# Editing a nanobody against a DUF5678 domain protein

A surface that mixes oily side chains with charged groups and exposed backbone poses a chemical problem: a binder must cover the nonpolar patches without stranding the polar groups between them. The target here, a DUF5678 domain-containing protein from Cyanophyceae, offered such a surface to a 119-residue nanobody. Nothing was tested at the bench, so all structures and changes in binding are computed predictions.

Target sequence: MSMSEISVEELAGILEKDNQWLADHYDDLIQKYPGKTVAIENGEVVAVGNDYGDVYRPFLKEKRLVMPLVVEVPHPDDRHDGVLLSFR

Starting nanobody: QVQLVESGGGLVQAGGSLRLSCAASGSISILDRMGWYRQAPGKQRELVAAINWQGLTAYADSVKGRFTISRDNAKNTVYLQMNSLKPGDTAVYYCNLLEGGALGRVHYWGQGTQVTVSS

In silico complex, binder last:
Amino acid sequence: MSMSEISVEELAGILEKDNQWLADHYDDLIQKYPGKTVAIENGEVVAVGNDYGDVYRPFLKEKRLVMPLVVEVPHPDDRHDGVLLSFR
Amino acid sequence: QVQLVESGGGLVQAGGSLRLSCAASGSISILDRMGWYRQAPGKQRELVAAINWQGLTAYADSVKGRFTISRDNAKNTVYLQMNSLKPGDTAVYYCNLLEGGALGRVHYWGQGTQVTVSS
Repeated sequence: MSMSEISVEELAGILEKDNQWLADHYDDLIQKYPGKTVAIENGEVVAVGNDYGDVYRPFLKEKRLVMPLVVEVPHPDDRHDGVLLSFR
Repeated sequence: QVQLVESGGGLVQAGGSLRLSCAASGSISILDRMGWYRQAPGKQRELVAAINWQGLTAYADSVKGRFTISRDNAKNTVYLQMNSLKPGDTAVYYCNLLEGGALGRVHYWGQGTQVTVSS
């Protein structure tokens, strides 16, 4: 399927699926990647780094319809209730 | 922070055309895409058209062939050319910018511009 052929419904579905996966796996990310930035695609961590821009920027160079979901993972001590609400 | 300012809405007869503009200002770190949503009275806001950072576009089936989204990268401005307008296109149109942010994806919204299509 060419990138120009995706519907807005499919695009919205990808965004919602990523948000739901993050909500379901946020505690696992905190355990595995505390203080790191991760990129998530199709339910998998596809990149890890120390800085948001360094993780995100290489994907900008790839031909893609949708960027991976990139999130900074807090340290356990810095975690606050309600952080997951910003992903809705 | 990012601010979005829409313009170009108004009243038009069915079959007519309008061109919406949206200028983004402020600090934009990683731009993923810009787009247009619309919301008619009593309905949920729906995505109408989007253009990503590479210029690839997506359209709702209800507007394909009639609406064209375009972007001026030098000005962080997006346009929606709306042709062959129908009364069912009547809605408040919202500009949207999706930024890659530290807490995932962050949406910014304009205040909206009214489009009214009379029969």

Numbering runs sequentially along each chain and follows no antibody scheme.

In the starting model, the nanobody's CDR1 met the target's helices, with I30 against target Y52 and Y56 and R33 against target L11. In CDR2, N52, W53 and Q54 hydrogen-bonded to the target backbone between L60 and L65. CDR3 reached target Y52, E72 and F87, and its R105 formed a salt bridge with target D18. Each mutant was made from the best design so far and compared with it.

## L56→I/L98→N

Predicted binding was weaker with L56→I in CDR2 and L98→N in CDR3. The two leucines had only grazed target R64 and L15, respectively, yet the mutant could not be placed reliably on the target. An amide is a poor partner for a leucine, which may implicate N98, but the edits were not separated. Both were dropped.

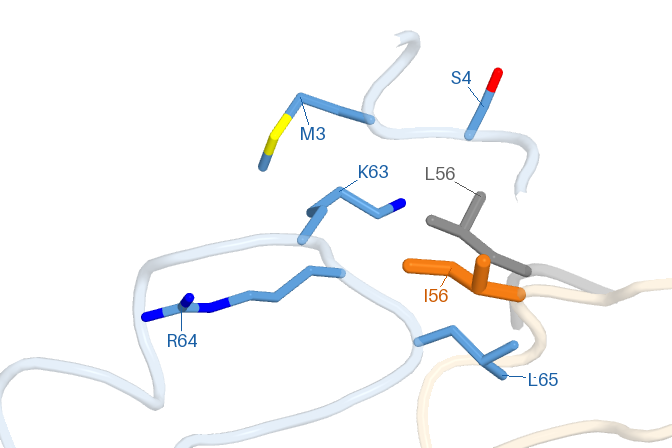
The L56→I edit near target K63, R64 and L65, with the old side chain gray, the new one orange and target residues blue. Each close-up shows one of several predicted models, with close polar atoms joined by dashes; the text goes by what most predictions agree on, which may be fewer bonds.

## R33→L

R33→L in CDR1 left predicted affinity about the same. Leucine kept arginine's contact with target L11 and added L65, suggesting that the charge was dispensable here. Elsewhere, nanobody L31 gained target Y56 while I30 lost Y52 and Y56, among other exchanges that may have cancelled out. R33 stayed.

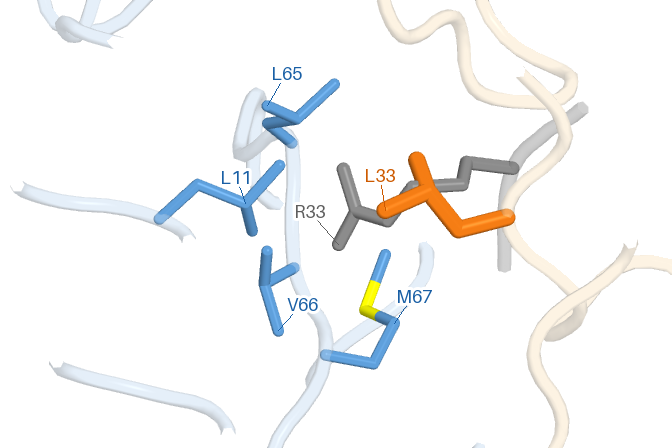
The R33→L edit beside target L11, L65, V66 and M67.

## L98→P

The calculation strongly disfavored L98→P. Leucine had lain at the edge of target L15, and with proline no dependable binding mode emerged. Proline lacks a backbone NH and restricts the chain, so it may have distorted the base of CDR3. The edit was discarded.

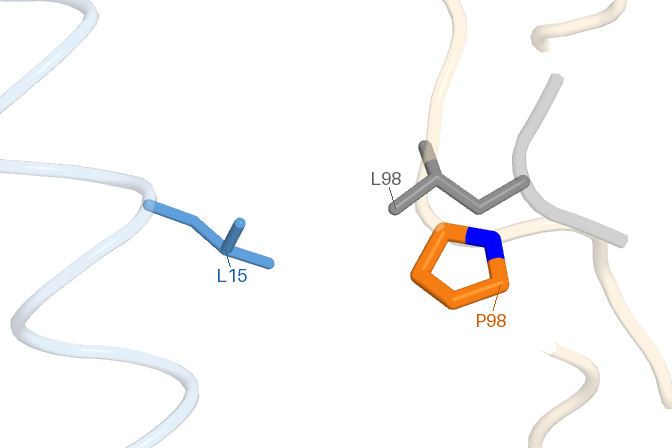
The L98→P edit near target L15, overlaid on the earlier design's pose.

## Y59→F

Predicted binding hardly changed with Y59→F in CDR2. Tyrosine had brushed target S7 and V8, and phenylalanine brushed E5, I6 and V8. The hydroxyl apparently contributed little at this rim of the interface, and Y59 remained.

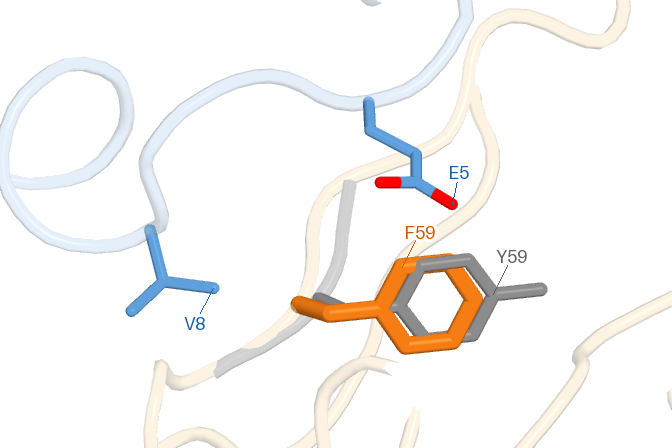
The Y59→F edit near target E5 and V8.

## R105→I

With R105→I in CDR3, predicted affinity fell sharply. Arginine had rested on target L15, D18 and L69, paired its charge with D18 and hydrogen-bonded to the M67 backbone. The mutant had no trustworthy pose. Isoleucine is shorter and has no side-chain hydrogen-bond donor, so it probably could not serve this mixed polar and oily patch. It was not kept.

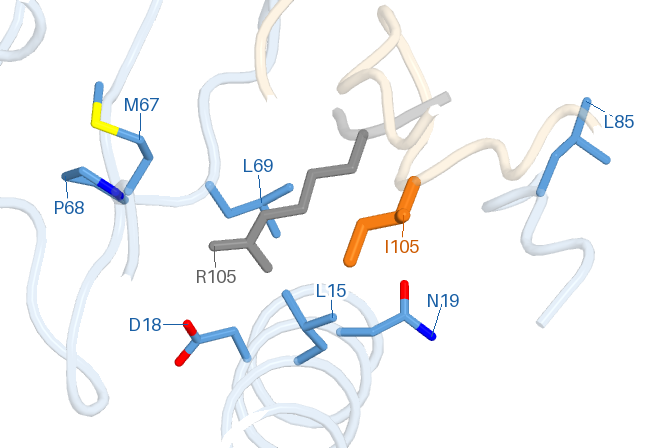
The R105→I edit among target L15, D18, N19, M67 and L69.

## L31→Y

L31→Y in CDR1 made predicted binding much weaker. Leucine had made no steady contact with the target, yet the tyrosine mutant lacked a convincing docked position. The contacts do not explain the loss, and leucine was retained.

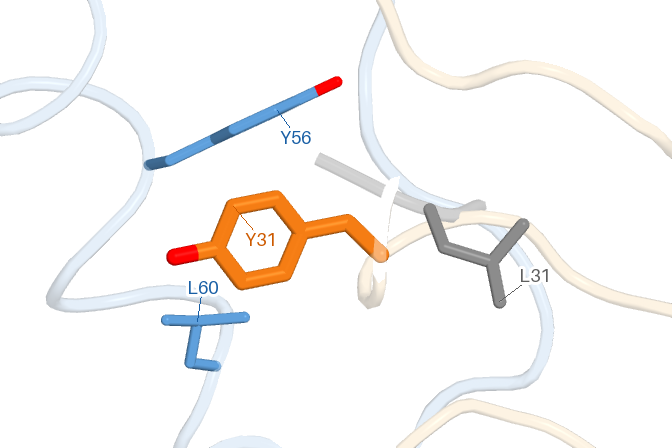
The L31→Y edit near target Y56 and L60.

## G104→H

G104→H in CDR3 was disfavored by the calculation. Glycine had skimmed the target strand at L69, V70 and V71, whereas the mutant's placement was uncertain. A ring may have crowded that approach, or the loop may have needed backbone angles that glycine adopts most easily. G104 stayed.

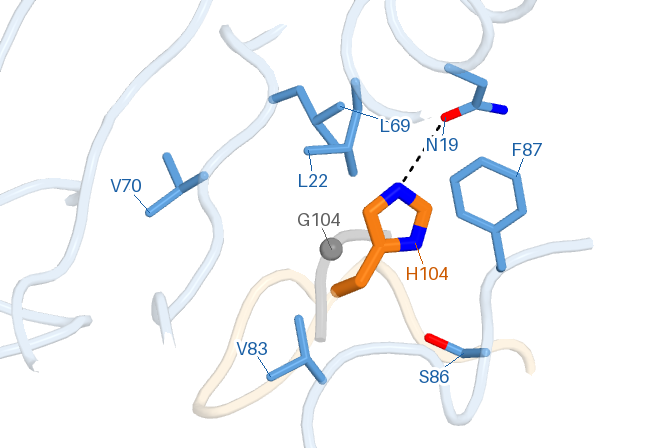
The G104→H edit near target N19, L22, L69, V70 and F87.

## Y59→L

Y59→L was neither favored nor disfavored. Leucine kept a glancing contact with target V8 and lost the one with S7, so an aromatic ring seemed unnecessary at this CDR2 position. The edit was not adopted.

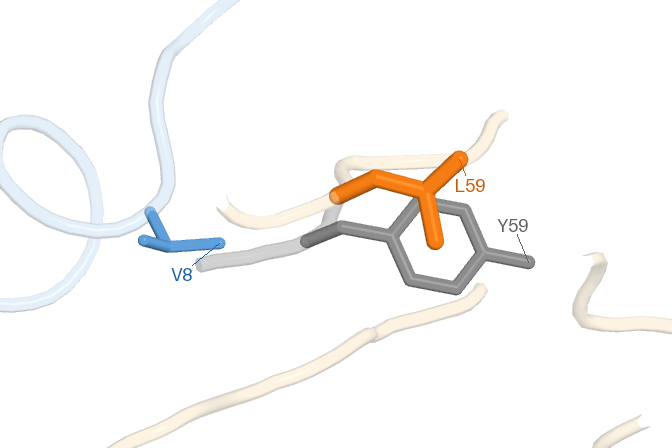
The Y59→L edit beside target V8.

## Y59→D

Predicted affinity dropped steeply with Y59→D. Tyrosine's light touch on target S7 and V8 gave way to a complex that could not be modelled reliably. Since phenylalanine and leucine were tolerated, the negative charge is a plausible cause, given that the target's nearby N-terminal segment carries glutamates such as E5. Aspartate was rejected.

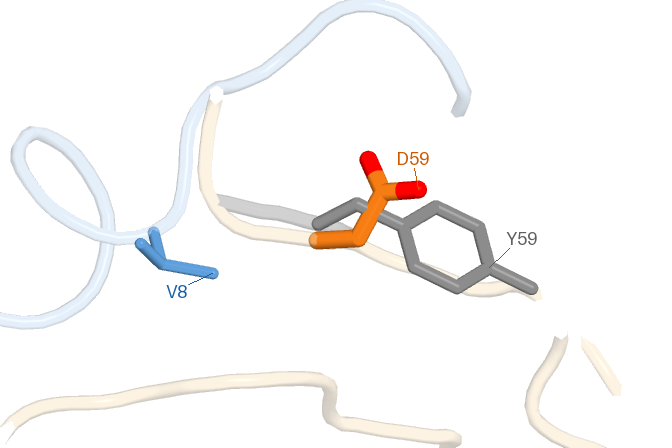
The Y59→D edit near target V8, overlaid on the earlier design's pose.

## G104→L

The calculation went heavily against G104→L. Leucine might seem a natural partner for target L69, V70 and V71, which glycine had just reached, but no settled pose resulted. Together with the histidine mutant, this suggested that space or loop geometry mattered more than hydrophobicity. Glycine was kept.

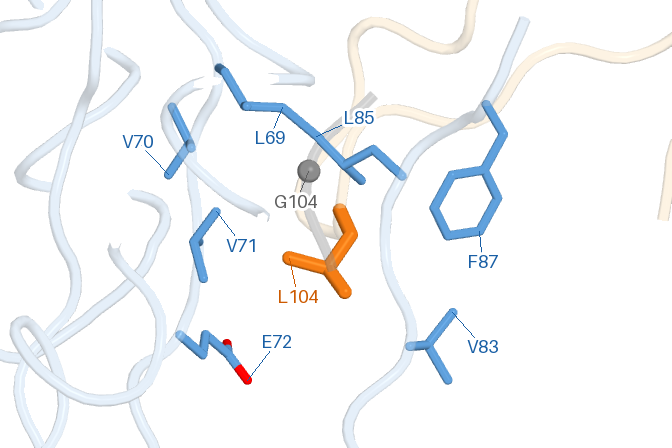
The G104→L edit near target L69, V70, V71 and F87.

## R33→G

R33→G weakened predicted binding. It removed the CDR1 side chain that had lain against target L11, and the mutant's position became doubtful. Because leucine had substituted adequately, the likely requirement was some nonpolar bulk, which arginine's long stem also supplies. The edit was dropped.

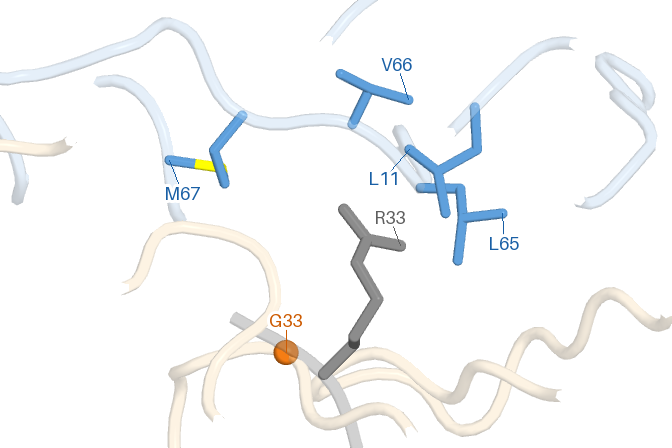
The R33→G edit beside target L11, L65, V66 and M67.

## G100→P

Predicted affinity rose greatly with G100→P in CDR3. Glycine's backbone had hydrogen-bonded to target Y52, while proline instead sat against target L69 in a shifted pose. Nanobody D32 gained contacts with target Y56 and L60, including a hydrogen bond to Y56. CDR2 gave up backbone hydrogen bonds to target L60 and L65, along with W53's contact with target R64.

Proline may have helped by stiffening a glycine-rich loop and adding nonpolar surface, although the shift makes a single cause hard to assign. This mutant became the best design so far.

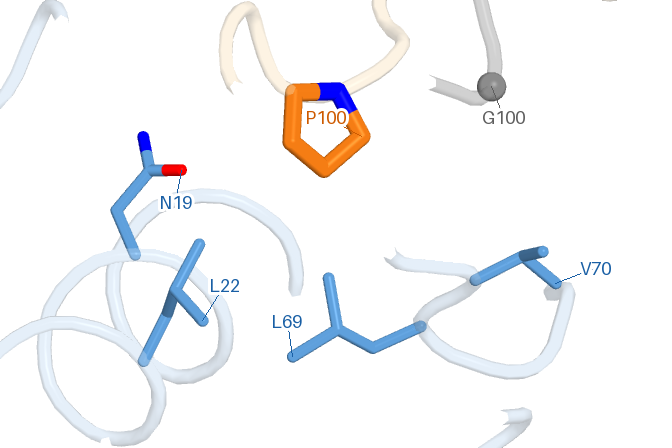
The G100→P edit near target N19, L22, L69 and V70, with the old binder overlaid on the new pose.

## L31→N

On the P100 background, L31→N lowered predicted affinity. Neither residue held a steady contact with the target, but the pose moved. Nanobody D32 lost target L60, and R33 lost M67 and its hydrogen bond to the L65 backbone, despite gains by I30, Q54 and P100. Since tyrosine had also fared poorly, leucine may help shape CDR1. It stayed.

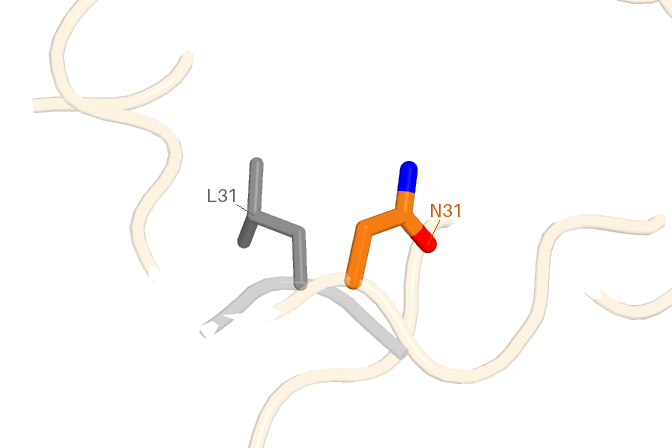
The L31→N edit, with no target residue close enough to be drawn.

## R33→I/R105→W

The calculation favored R33→I/R105→W. In the best design so far, R105 had been resting on target Y52, away from its original partners. As the pose shifted again, W105 settled against target L15, D18, N19, V66 and L69, hydrogen-bonding to D18 and, through its backbone, to N19. Tryptophan offers a broad nonpolar face and an NH donor, a combination that suits this patch and that isoleucine had lacked at 105.

In CDR1, R33 had contacted target L65 and M67 and bonded to the L65 backbone, whereas I33 lay against V66. Nanobody D32 lost target Y56 and L60, but L31 gained Y56, and N52 and Q54 bonded to the backbone of target L65 and E62, respectively. Neither edit can be credited alone, and both were carried forward.

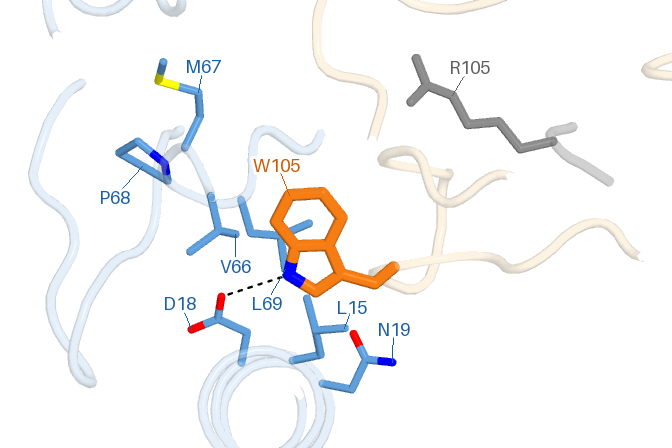
The R105→W edit among target L15, D18, N19, V66 and L69, with the old binder overlaid on the new pose.

## L98→V

Predicted binding grew stronger with L98→V. Both leucine and valine pressed against target L15, so the contacts do not account for the gain. Valine stays nonpolar, unlike asparagine, and favors extended backbone, unlike proline, so it may have supported the base of CDR3. It joined the best design so far.

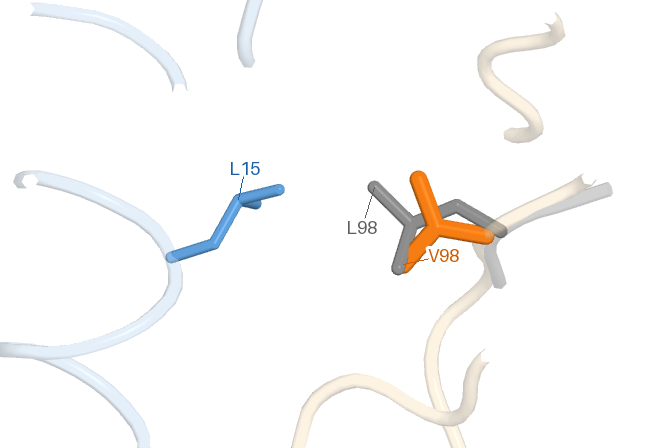
The L98→V edit beside target L15.

## L56→V

L56→V made no appreciable difference to predicted affinity. Leucine in CDR2 now lay along target K63, R64 and L65, and valine did the same. Nanobody I33 gained target L65, while Q54 traded a hydrogen bond to the target's R64 backbone for one to L60. The smaller side chain seemed sufficient, but L56 was retained.

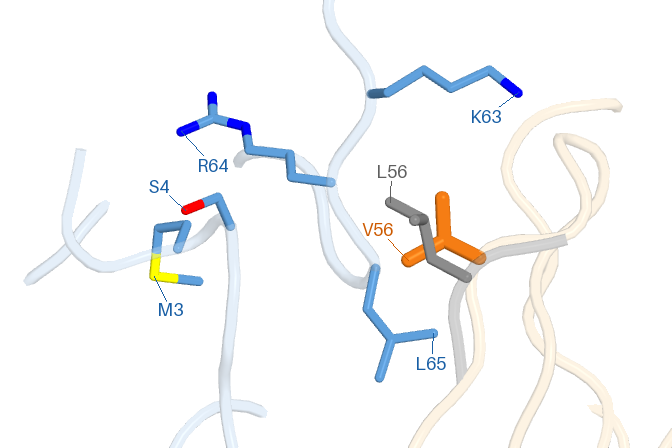
The L56→V edit along target K63, R64 and L65.

## Y59→R

The calculation was indifferent to Y59→R. Arginine, like tyrosine, only grazed target V8, and nanobody L31 picked up target Y52. Tolerance of a positive charge fitted the idea that aspartate had suffered from repulsion, though the backgrounds differed. Y59 stayed.

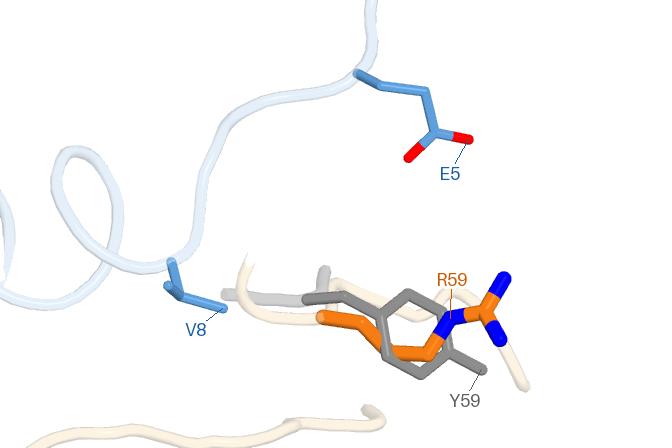
The Y59→R edit near target E5 and V8.

## L56→F/T57→F

Predicted binding held level with L56→F/T57→F in CDR2. F56 covered target K63, R64 and L65 as leucine had, and F57 reached target M3, where threonine had only brushed L65. Nanobody I33 and Q54 changed partners just as they had with V56. The extra aromatic surface brought no net benefit, and neither edit was kept.

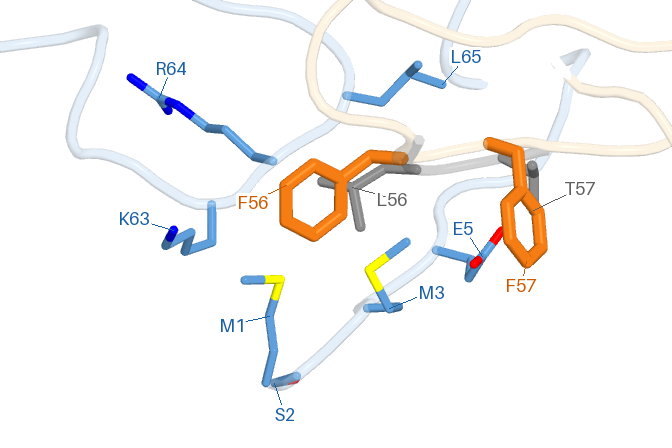
The L56→F/T57→F edits near target M3, K63, R64 and L65.

## What this target wants from a binder

The best design overall carried R33→I/L98→V/G100→P/R105→W. The calculation favored it far above the starting nanobody and modelled its interface with confidence.

Final nanobody: QVQLVESGGGLVQAGGSLRLSCAASGSISILDIMGWYRQAPGKQRELVAAINWQGLTAYADSVKGRFTISRDNAKNTVYLQMNSLKPGDTAVYYCNLVEPGALGWVHYWGQGTQVTVSS

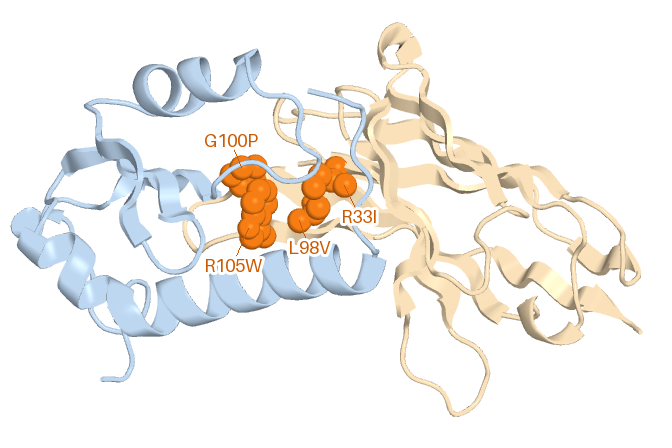
The whole final complex, with the target pale blue, the binder pale orange and side chains that differ from the start as orange spheres.

In CDR3, the predictions favor a large side chain with a hydrogen-bond donor at 105, able to cover target L15, V66 and L69 while bonding to D18. Tryptophan filled that role, though it was tried only alongside I33. They also favor valine at 98 against target L15, glycine at 104, and proline at 100, which ended against target Y52. Nanobody L103 added contact with target Y26.

In CDR1, the predictions favor keeping L31, which joined I30 against target Y56, and some nonpolar bulk at 33, where isoleucine met target V66. In CDR2, N52 and Q54 supplied polar partners for the backbone of target E62, R64 and L65, while W53 covered target L60. These three nanobody residues were never edited, so their value is inferred from contacts alone. The same holds for L47 and A58, which met target V8 and L11, and I6, respectively. Position 56 accepted nonpolar side chains of several sizes, and 59 accepted aromatic, aliphatic or positive ones.

The predictions argue against aspartate at nanobody position 59, proline at 98, bulky residues at 104, isoleucine at 105, glycine at 33, and tyrosine or asparagine at 31. Several of these positions had little or no contact with the target, so a lightly engaged residue should not be assumed free to change.